User: The target is a Chryseobacterium HAD superfamily hydrolase (TIGR01509 family): MSLKAVLFDMDGVIVDTEPLHRKAYFKTFDELEIAVSEDLYTSFTGASTKRVCETLIDKYSLTHTHEAIAGIKRSHFKNYFDNDEDFDLIPGVRELIKHYYENDIKLILASSATMITINMVFEKFGLEKYFSGKISGADLKESKPHPEVFLLAAEMAGESVKNCMVIEDSTNGILAAHRAEIFCAAYRSPHSKDQDYTLADIVVSDYEELELDKLTKYF

The starting design is a 68-residue minibinder: SEREEREELYSRNIRKVYIGDSMFVMAVRKILKKVGDEEIKERIAEEAIKFENFLNEVAEELWEIRDA

Folding the sequences together gives this model.
């Protein structure tokens, strides 16, 4: 089969860290003794931690540096990350990752998350040994739906885009893979809402559907 | 602008770090598959970790240059 590399998104594919980020932010707001409304919090969607911290400093006239606030948030995130009993791998993903690795498929993580968060996930779940590389899209000039992160991931694997598959769960991630001209498997989780799967090449709800014997007709 | 130039420099260099790390990991894995001795495997893995720590330091310096 011609499939040589799989390019994994992280959030919504391997784990879901957004609930932990929210808990960490609101714990940080409590510690700073500021009242952050849901509307203000929602406005932070997609913003870097640095920008969030700068906004908070300006709005609430804080004397902290942005590094100090980010440090507080990171410490709370680490605590929730380590101790939240409901935070776990998405069902079936560990087995799929092992299956690909044992069959000499190169694995690259290509995530919008910061490298700090990526490394925490890899350490907690013992995933580093399976992956040949990892990218934080936060370090790149362009973000999804721009194809840059997936084009770089294919280059890191040393494979042409026709020998790669992206696994994604989001409208923007699927569009990024489409723009990169990379075969896209969309994972539809039970908790997904309002995602557009139209541009994905296949849509699955169970990772057993992405085992290599199911992929021979595409690769 | 100076900001655009700094981001361009960062983007070019971080790409090289990411590509280099991936190539190194793949090369180390090929070597480890051929080595039968567990002590030698552990020694190779320890040296590989040191090199990846060095690459992380380079990436952190690039990040600081971008954000300064």
């Amino acid at each position: 089969m011609s499939l040589k590399a799989v390019l994994f998104d992280m959030d919504g594919v391997i784990v879901d860290t957004e609930p932990l980020h929210r808990k960490a932010y609101f714990k940080t707001f409590d510690e700073l003794e500021i009242a952050v409304s849901e509307d203000l919090y929602t406005s932070f969607t997609g913003a870097s931690t640095k920008r969030v911290c700068e906004t908070l400093i300006d709005k609430y006239s804080l004397t902290h540096t942005h590094e100090a606030i980010a440090g507080i948030k990171r410490s709370h995130f680490k605590n929730y990350f380590d101790n939240d009993e409901d935070f776990d791998l998405i069902p079936g993903v560990r087995e799929l990752i092992k299956h690909y690795y044992e069959n000499d498929i190169k694995l690259i993580l290509a995530s919008s998350a910061t490298m700090i968060t990526i490394n925490m996930v890899f350490e907690k779940f013992g995933l580093e040994k399976y992956f040949s590389g990892k990218i934080s899209g936060a370090d790149l000039k362009e973000s999804k739906p721009h194809p840059e992160v997936f084009l770089l991931a294919a280059e890191m694997a040393g494979e042409s885009v026709k020998n790669c598959m992206v696994i994604e769960d989001s409208t923007n991630g699927i569009l990024a893979a489409h723009r990169a001209e990379i075969f896209c498997a969309a994972y539809r989780s039970p908790h997904s809402k309002d995602q557009d799967y139209t541009l994905a090449d296949i849509v699955v709800s169970d990772y057993e559907e992405l085992e290599l014997d199911k992929l021979t007709k595409y690769f | 602008s100076e900001r655009e130039e700094r981001e361009e420099l960062y983007s070019r260099n971080i790409r090289k770090v990411y590509i280099g790390d991936s190539m190194f990991v793949m090369a180390v894995r090929k070597i480890l598959k051929k080595v039968g001795d567990e002590e030698i495997k552990e020694r190779i893995a320890e040296e590989a970790i040191k090199f990846e720590n060095f690459l992380n330091e380079v990436a952190e310096e690039l990040w600081e240059i971008r954000d300064a």

What is the site like?

Reply: The binder's first helix lies across the target's Ser132 to Ser136 stretch and its helical residues Leu152 and Met156. Charged target residues border this patch, including Asp104, Glu128, Asp139 and Glu155. Structures and outcomes alike come from comparing computed models, not from measurement.

User: What happens with glycine in place of the binder's Arg15 and Arg66, and threonine in place of Val25?

Reply: Predicted affinity is lower. Arg15 pairs with target Glu148 and rests on Leu152, Val25 touches target Ser132, and Arg66 hydrogen-bonds to the backbone of target Ala138. The variant cannot be placed reliably. Glycine removes side chains and may loosen helices, but no single edit can be blamed.

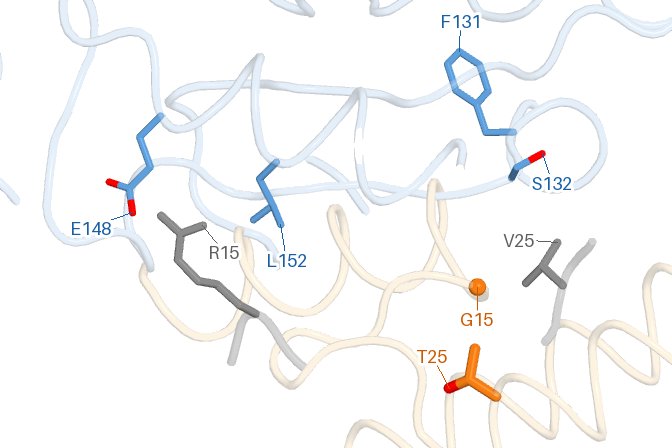
Glycine 15 and threonine 25 are overlaid on the earlier pose near target Ser132, Glu148 and Leu152, with old side chains gray, new ones orange and target residues blue. Each close-up shows one of several predicted models, with close polar atoms joined by dashes; the text follows the consensus of the predictions, so the two can differ.

User: And methionine in place of Ile14?

Reply: This lowers predicted affinity. Ile14 only grazes target Asp139, and the variant's position is uncertain, so the contacts leave the loss unexplained.

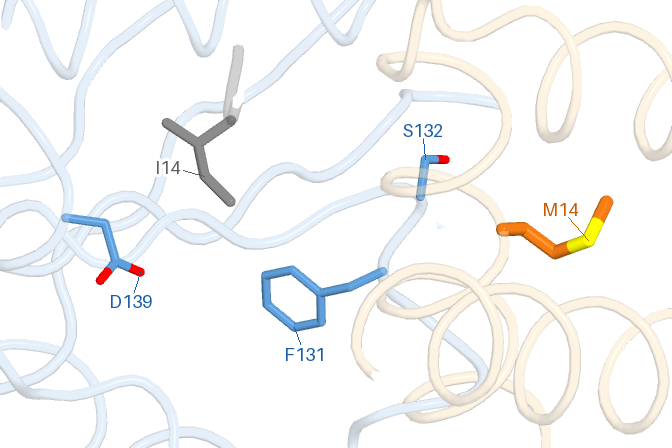
Methionine in place of Ile14 is overlaid on the earlier pose, with target Asp139.

User: What about valine in place of Ile19?

Reply: Predicted affinity is lower. Ile19 sits against target Leu152 and Glu155. No dependable pose emerges, but valine, one carbon smaller, may fill that space less well.

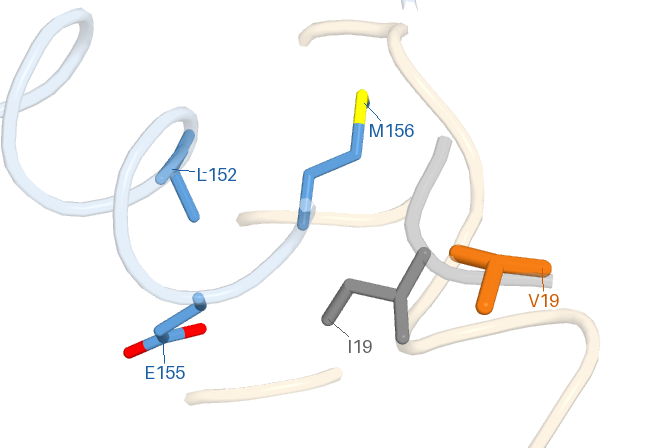
Valine in place of Ile19 is shown with target Leu152, Glu155 and Met156.

User: Alanine in place of Arg15, with glutamine in place of both Met26 and Arg29?

Reply: The variant has lower predicted affinity. Besides removing Arg15's charge, it replaces Met26, which lies against target Lys106, Ser132 and Ala157, and Arg29, which hydrogen-bonds to target Ser132 and the backbone of Lys129 and Phe131. The new contacts are uncertain, and the effects cannot be separated.

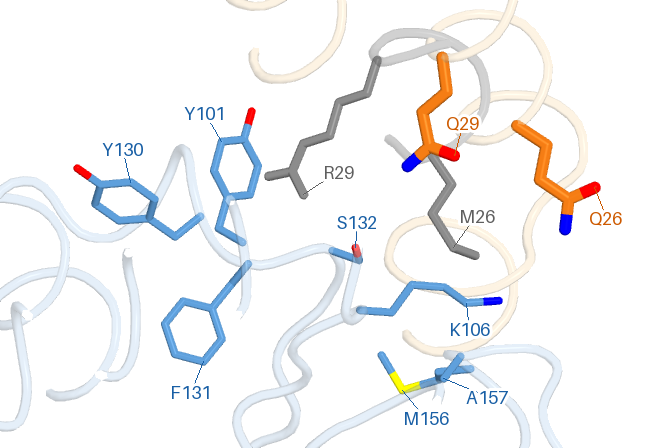
Glutamines 26 and 29 are overlaid on the earlier pose, with target Lys106, Phe131 and Ser132.

User: What does arginine in place of Val25 do?

Reply: Predicted affinity is higher, and this becomes the working design. Valine touches only target Ser132. Arginine keeps that contact, forms a salt bridge with target Glu128 and hydrogen-bonds to the backbone of Phe131. Its reach and charge seem to outweigh having the target's positive Lys134 nearby.

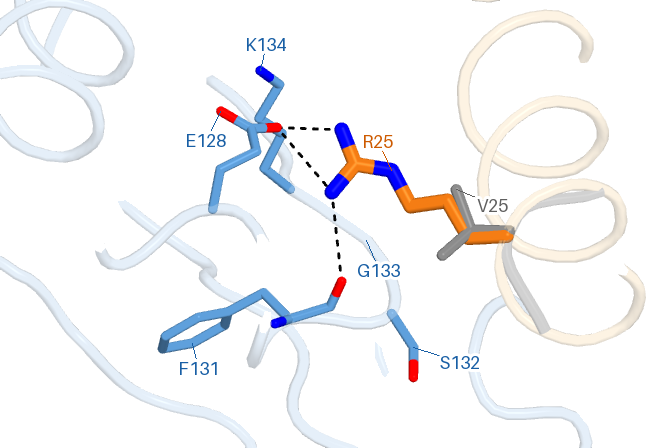
Arginine in place of Val25 is shown with target Glu128, Phe131, Ser132 and Lys134.

User: Methionine in place of Arg15?

Reply: Predicted affinity is lower than the working design's. There, Arg15 rests on target Leu152 and now pairs with Glu155. Methionine cannot supply the charge, a plausible cause, though the variant has no trustworthy pose.

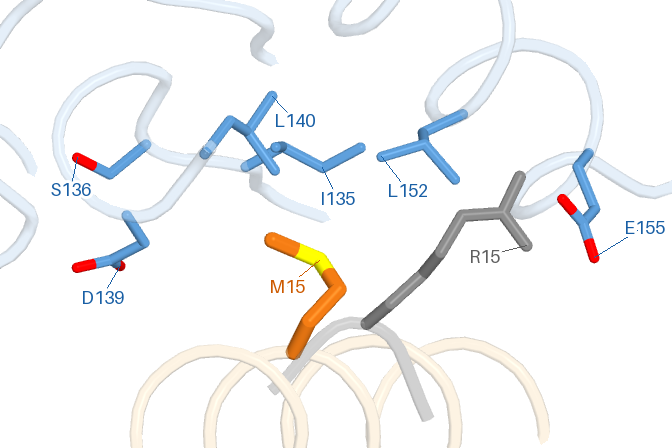
Methionine in place of Arg15 appears with target Leu152 and Glu155.

User: How about aspartate in place of Ile14, isoleucine in place of Tyr18 and asparagine in place of Ser22?

Reply: Predicted affinity is far lower. Tyr18 nestles among target Met115, Ile135, Asp139 and Met156, hydrogen-bonding to Asp139 and the Ser136 backbone. Ser22 bonds to the target backbone at Ser132 and Met156, while Ile14 touches target Asp139, which aspartate might repel. Any of these edits could matter, and the variant's placement is unresolved.

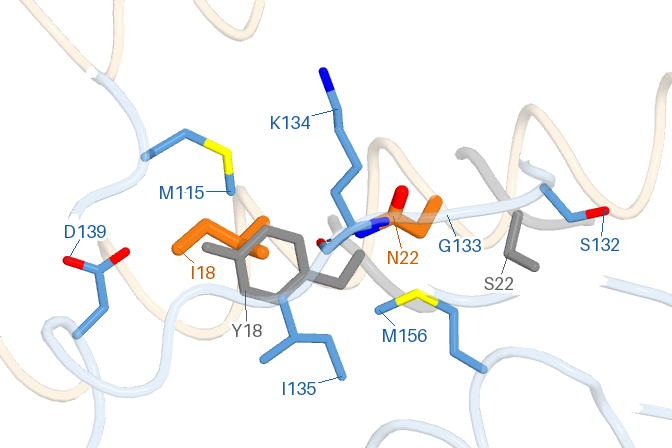
Isoleucine 18 and asparagine 22 are shown with target Met115, Ser132, Ile135, Asp139 and Met156.

User: Phenylalanine in place of Tyr10, tyrosine in place of Ser11 and asparagine in place of Met26?

Reply: Predicted affinity is about the same, so none is kept. Tyr11 settles against target Leu140 and Lys141, but Phe10 lacks the hydroxyl that bonds to target Asp139, and Asn26 gives up methionine's packing, merely brushing target Lys106. Gains and losses may cancel, or all may be small.

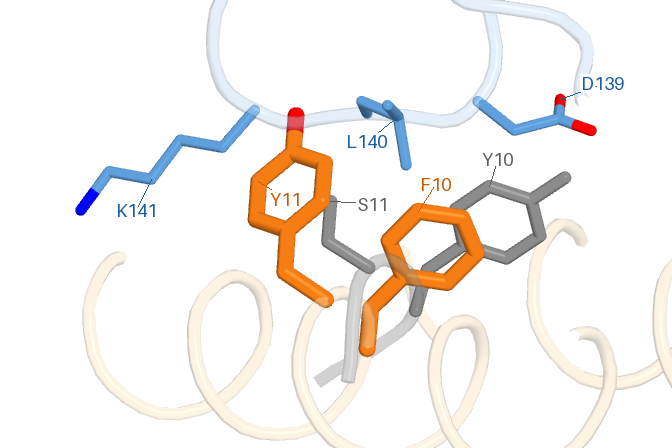
Phenylalanine 10 and tyrosine 11 appear with target Asp139, Leu140 and Lys141.

User: And arginine in place of Ala59, on the second helix?

Reply: Predicted affinity is far higher, and the edit joins the working design. Alanine makes no lasting contact, whereas arginine lies against target Met115 and forms a salt bridge with Asp139. A long chain with a positive tip probably suits this pairing of a nonpolar and an acidic neighbor. The binder's Tyr18 also gains packing against target Lys134 and Leu152, although its Glu8 loses a salt bridge to target Lys141.

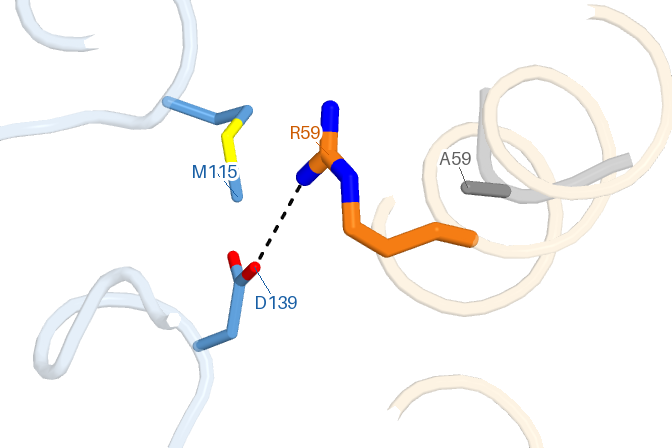
Arginine in place of Ala59 is shown with target Met115 and Asp139.

User: What about tyrosine in place of Ser11 alone?

Reply: Predicted affinity is essentially unchanged, and the edit is set aside. Serine only skims target Lys141, while tyrosine covers both Leu140 and Lys141, so added contact need not bring a predicted gain.

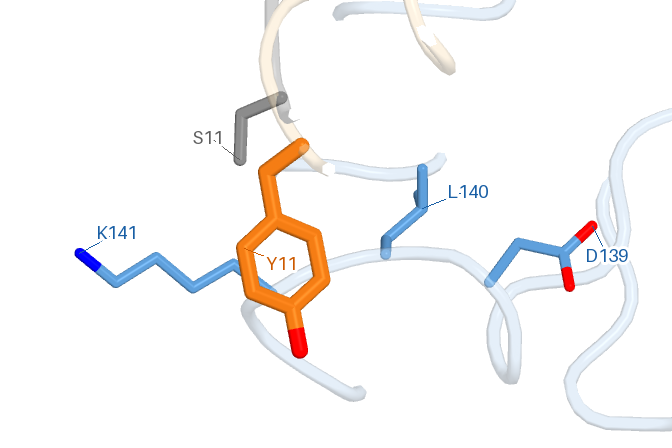
Tyrosine in place of Ser11 appears with target Leu140 and Lys141.

User: Valine in place of Arg15?

Reply: This gives far lower predicted affinity. Valine still touches target Leu152, but the salt bridge to Glu155 is gone. Together with the methionine variant, this suggests that nonpolar packing alone is insufficient here.

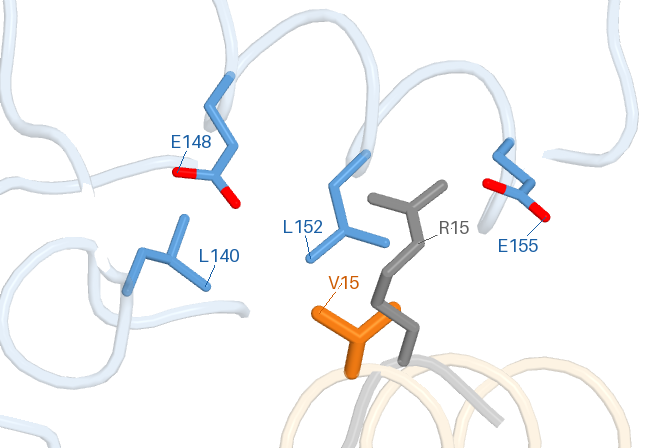
Valine in place of Arg15 is shown with target Glu148, Leu152 and Glu155.

User: Arginine in place of Leu9, asparagine in place of Tyr18 and glutamine in place of Arg29?

Reply: Predicted affinity is much lower. Position 9 has no stable target contact either way. Asn18 loses tyrosine's hydrogen bonds and most of its packing, and the binder's Ile19 loses contact with target Leu152 and Glu155. Gln29 still bonds to the backbone of target Lys129. This variant alone cannot apportion the loss.

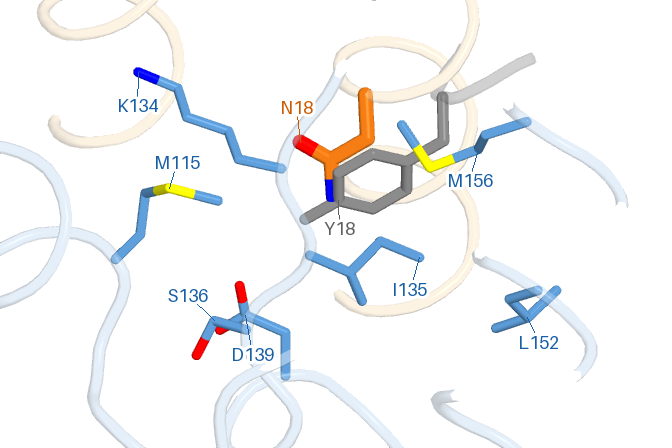
Asparagine in place of Tyr18 appears with target Met115, Lys134, Ile135 and Met156.

User: Tyrosine in place of Ser11, leucine in place of Glu52 and aspartate in place of Asn56?

Reply: Predicted affinity is higher, and all three are carried forward. Tyr11 again meets target Leu140 and Lys141. Position 52 has no persistent contact before or after, and position 56 shifts from grazing target Met115 to grazing Asn119. Since Tyr11 alone is neutral, the other edits or the combination presumably matter, but the contacts do not show how.

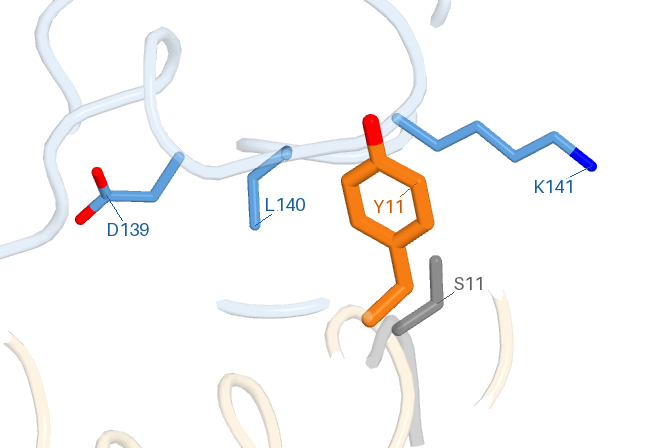
Tyrosine in place of Ser11 is shown with target Asp139, Leu140 and Lys141.

User: What does lysine in place of Trp63 do?

Reply: It gives higher predicted affinity and enters the working design. Tryptophan hardly reaches target Ala138 and Asp139, whereas lysine forms a salt bridge with Asp139. The binder's Asp56 also gains a hydrogen bond to target Asn119 and a salt bridge with Lys134. Better charge pairing is the likely reason, even though the binder's Arg59 now sits near that same positive Lys134.

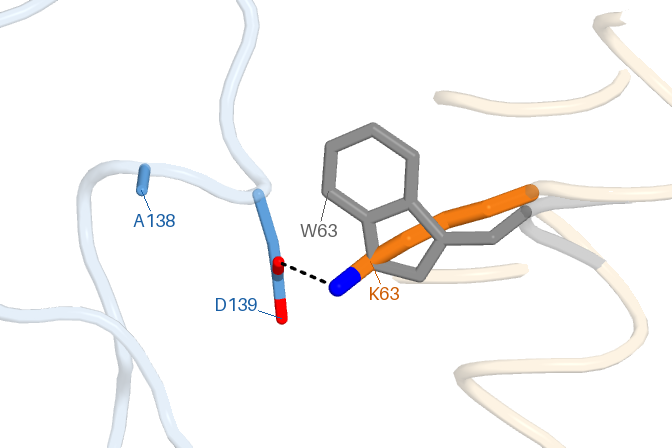
Lysine in place of Trp63 appears with target Ala138 and Asp139.

User: Glutamine in place of Arg29 by itself?

Reply: Predicted affinity holds about level, so arginine stays. Both touch target Tyr101. Glutamine loses the salt bridge with target Asp104 but hydrogen-bonds to Ser132 and the backbone of Lys129 and Phe131, apparently an even trade.

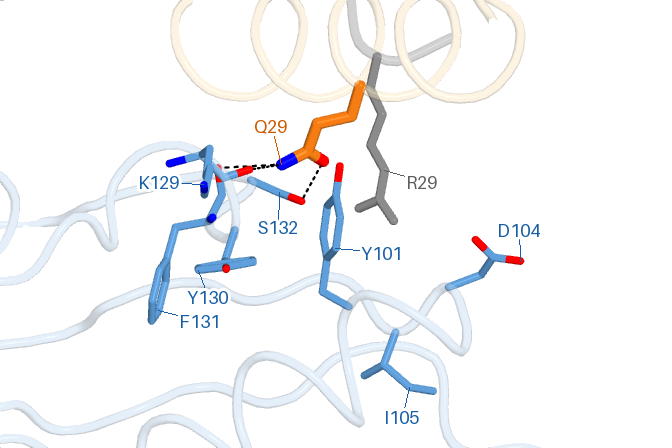
Glutamine in place of Arg29 is shown with target Tyr101, Asp104, Lys129, Phe131 and Ser132.

User: Histidine in place of Tyr18?

Reply: Predicted affinity is far lower. Of tyrosine's broad packing, histidine retains only target Met156, and the hydrogen bonds to target Ser136 and Asp139 disappear. Those losses may contribute without being the whole explanation.

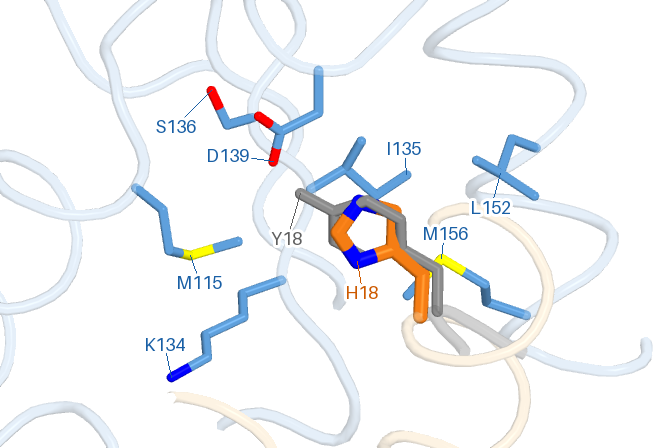
Histidine in place of Tyr18 appears with target Ser136, Asp139 and Met156.

User: And asparagine in place of Tyr18 by itself?

Reply: Predicted affinity is about the same, and tyrosine stays. Asparagine also retains only target Met156, so lost tyrosine contacts cannot alone explain the histidine result. New contacts from binder Ile14 to target Asp139, and from binder Arg25 to the target's Phe131 backbone, might compensate. Nor can the earlier loss with three edits simply be assigned to Asn18.

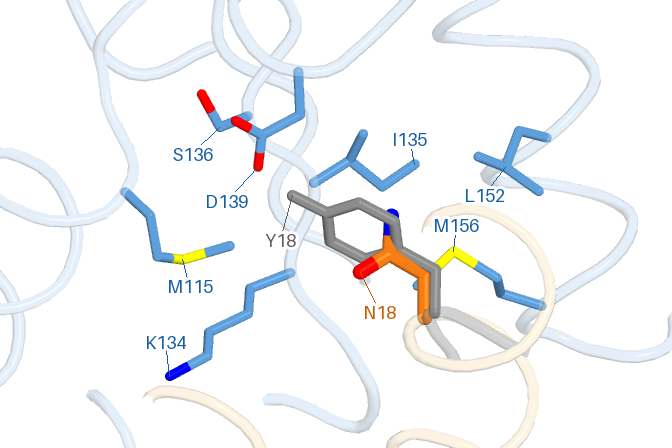
Asparagine in place of Tyr18 is shown with target Ser136, Asp139 and Met156.

User: Which design is best overall?

Reply: The working design with Tyr11, Arg25, Leu52, Asp56, Arg59 and Lys63 has far higher predicted affinity than the start, and a confidently modelled interface. Its sequence is: SEREEREELYYRNIRKVYIGDSMFRMAVRKILKKVGDEEIKERIAEEAIKFLNFLDEVREELKEIRDA

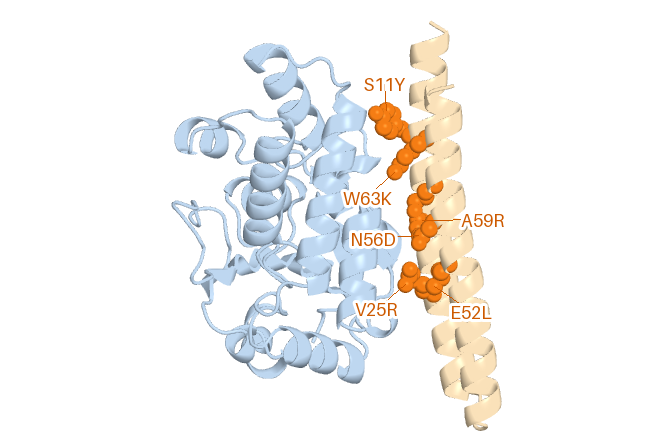
The whole complex shows the target in pale blue and the binder in pale orange, with side chains that differ from the start as orange spheres.

User: What does this target want from a binder?

Reply: The predictions favor a packed first helix flanked by long, positive side chains. In the middle, binder Tyr18, Ile19 and Ser22 cover the patch around target Leu152 and Met156. Around them, the models prefer Arg15 by target Glu155, Arg25 by target Glu128, and Lys63 by target Asp139. Arg59 brings a large predicted gain when it reaches Asp139, although that bridge is absent from the best design. Binder position 29 accepts arginine or glutamine, and position 11 serine or tyrosine.

The predictions disfavor nonpolar replacements for Arg15, methionine at 14, valine at 19 and histidine at 18. Asparagine is tolerated at 18 in the best design, so replacements there need judging individually.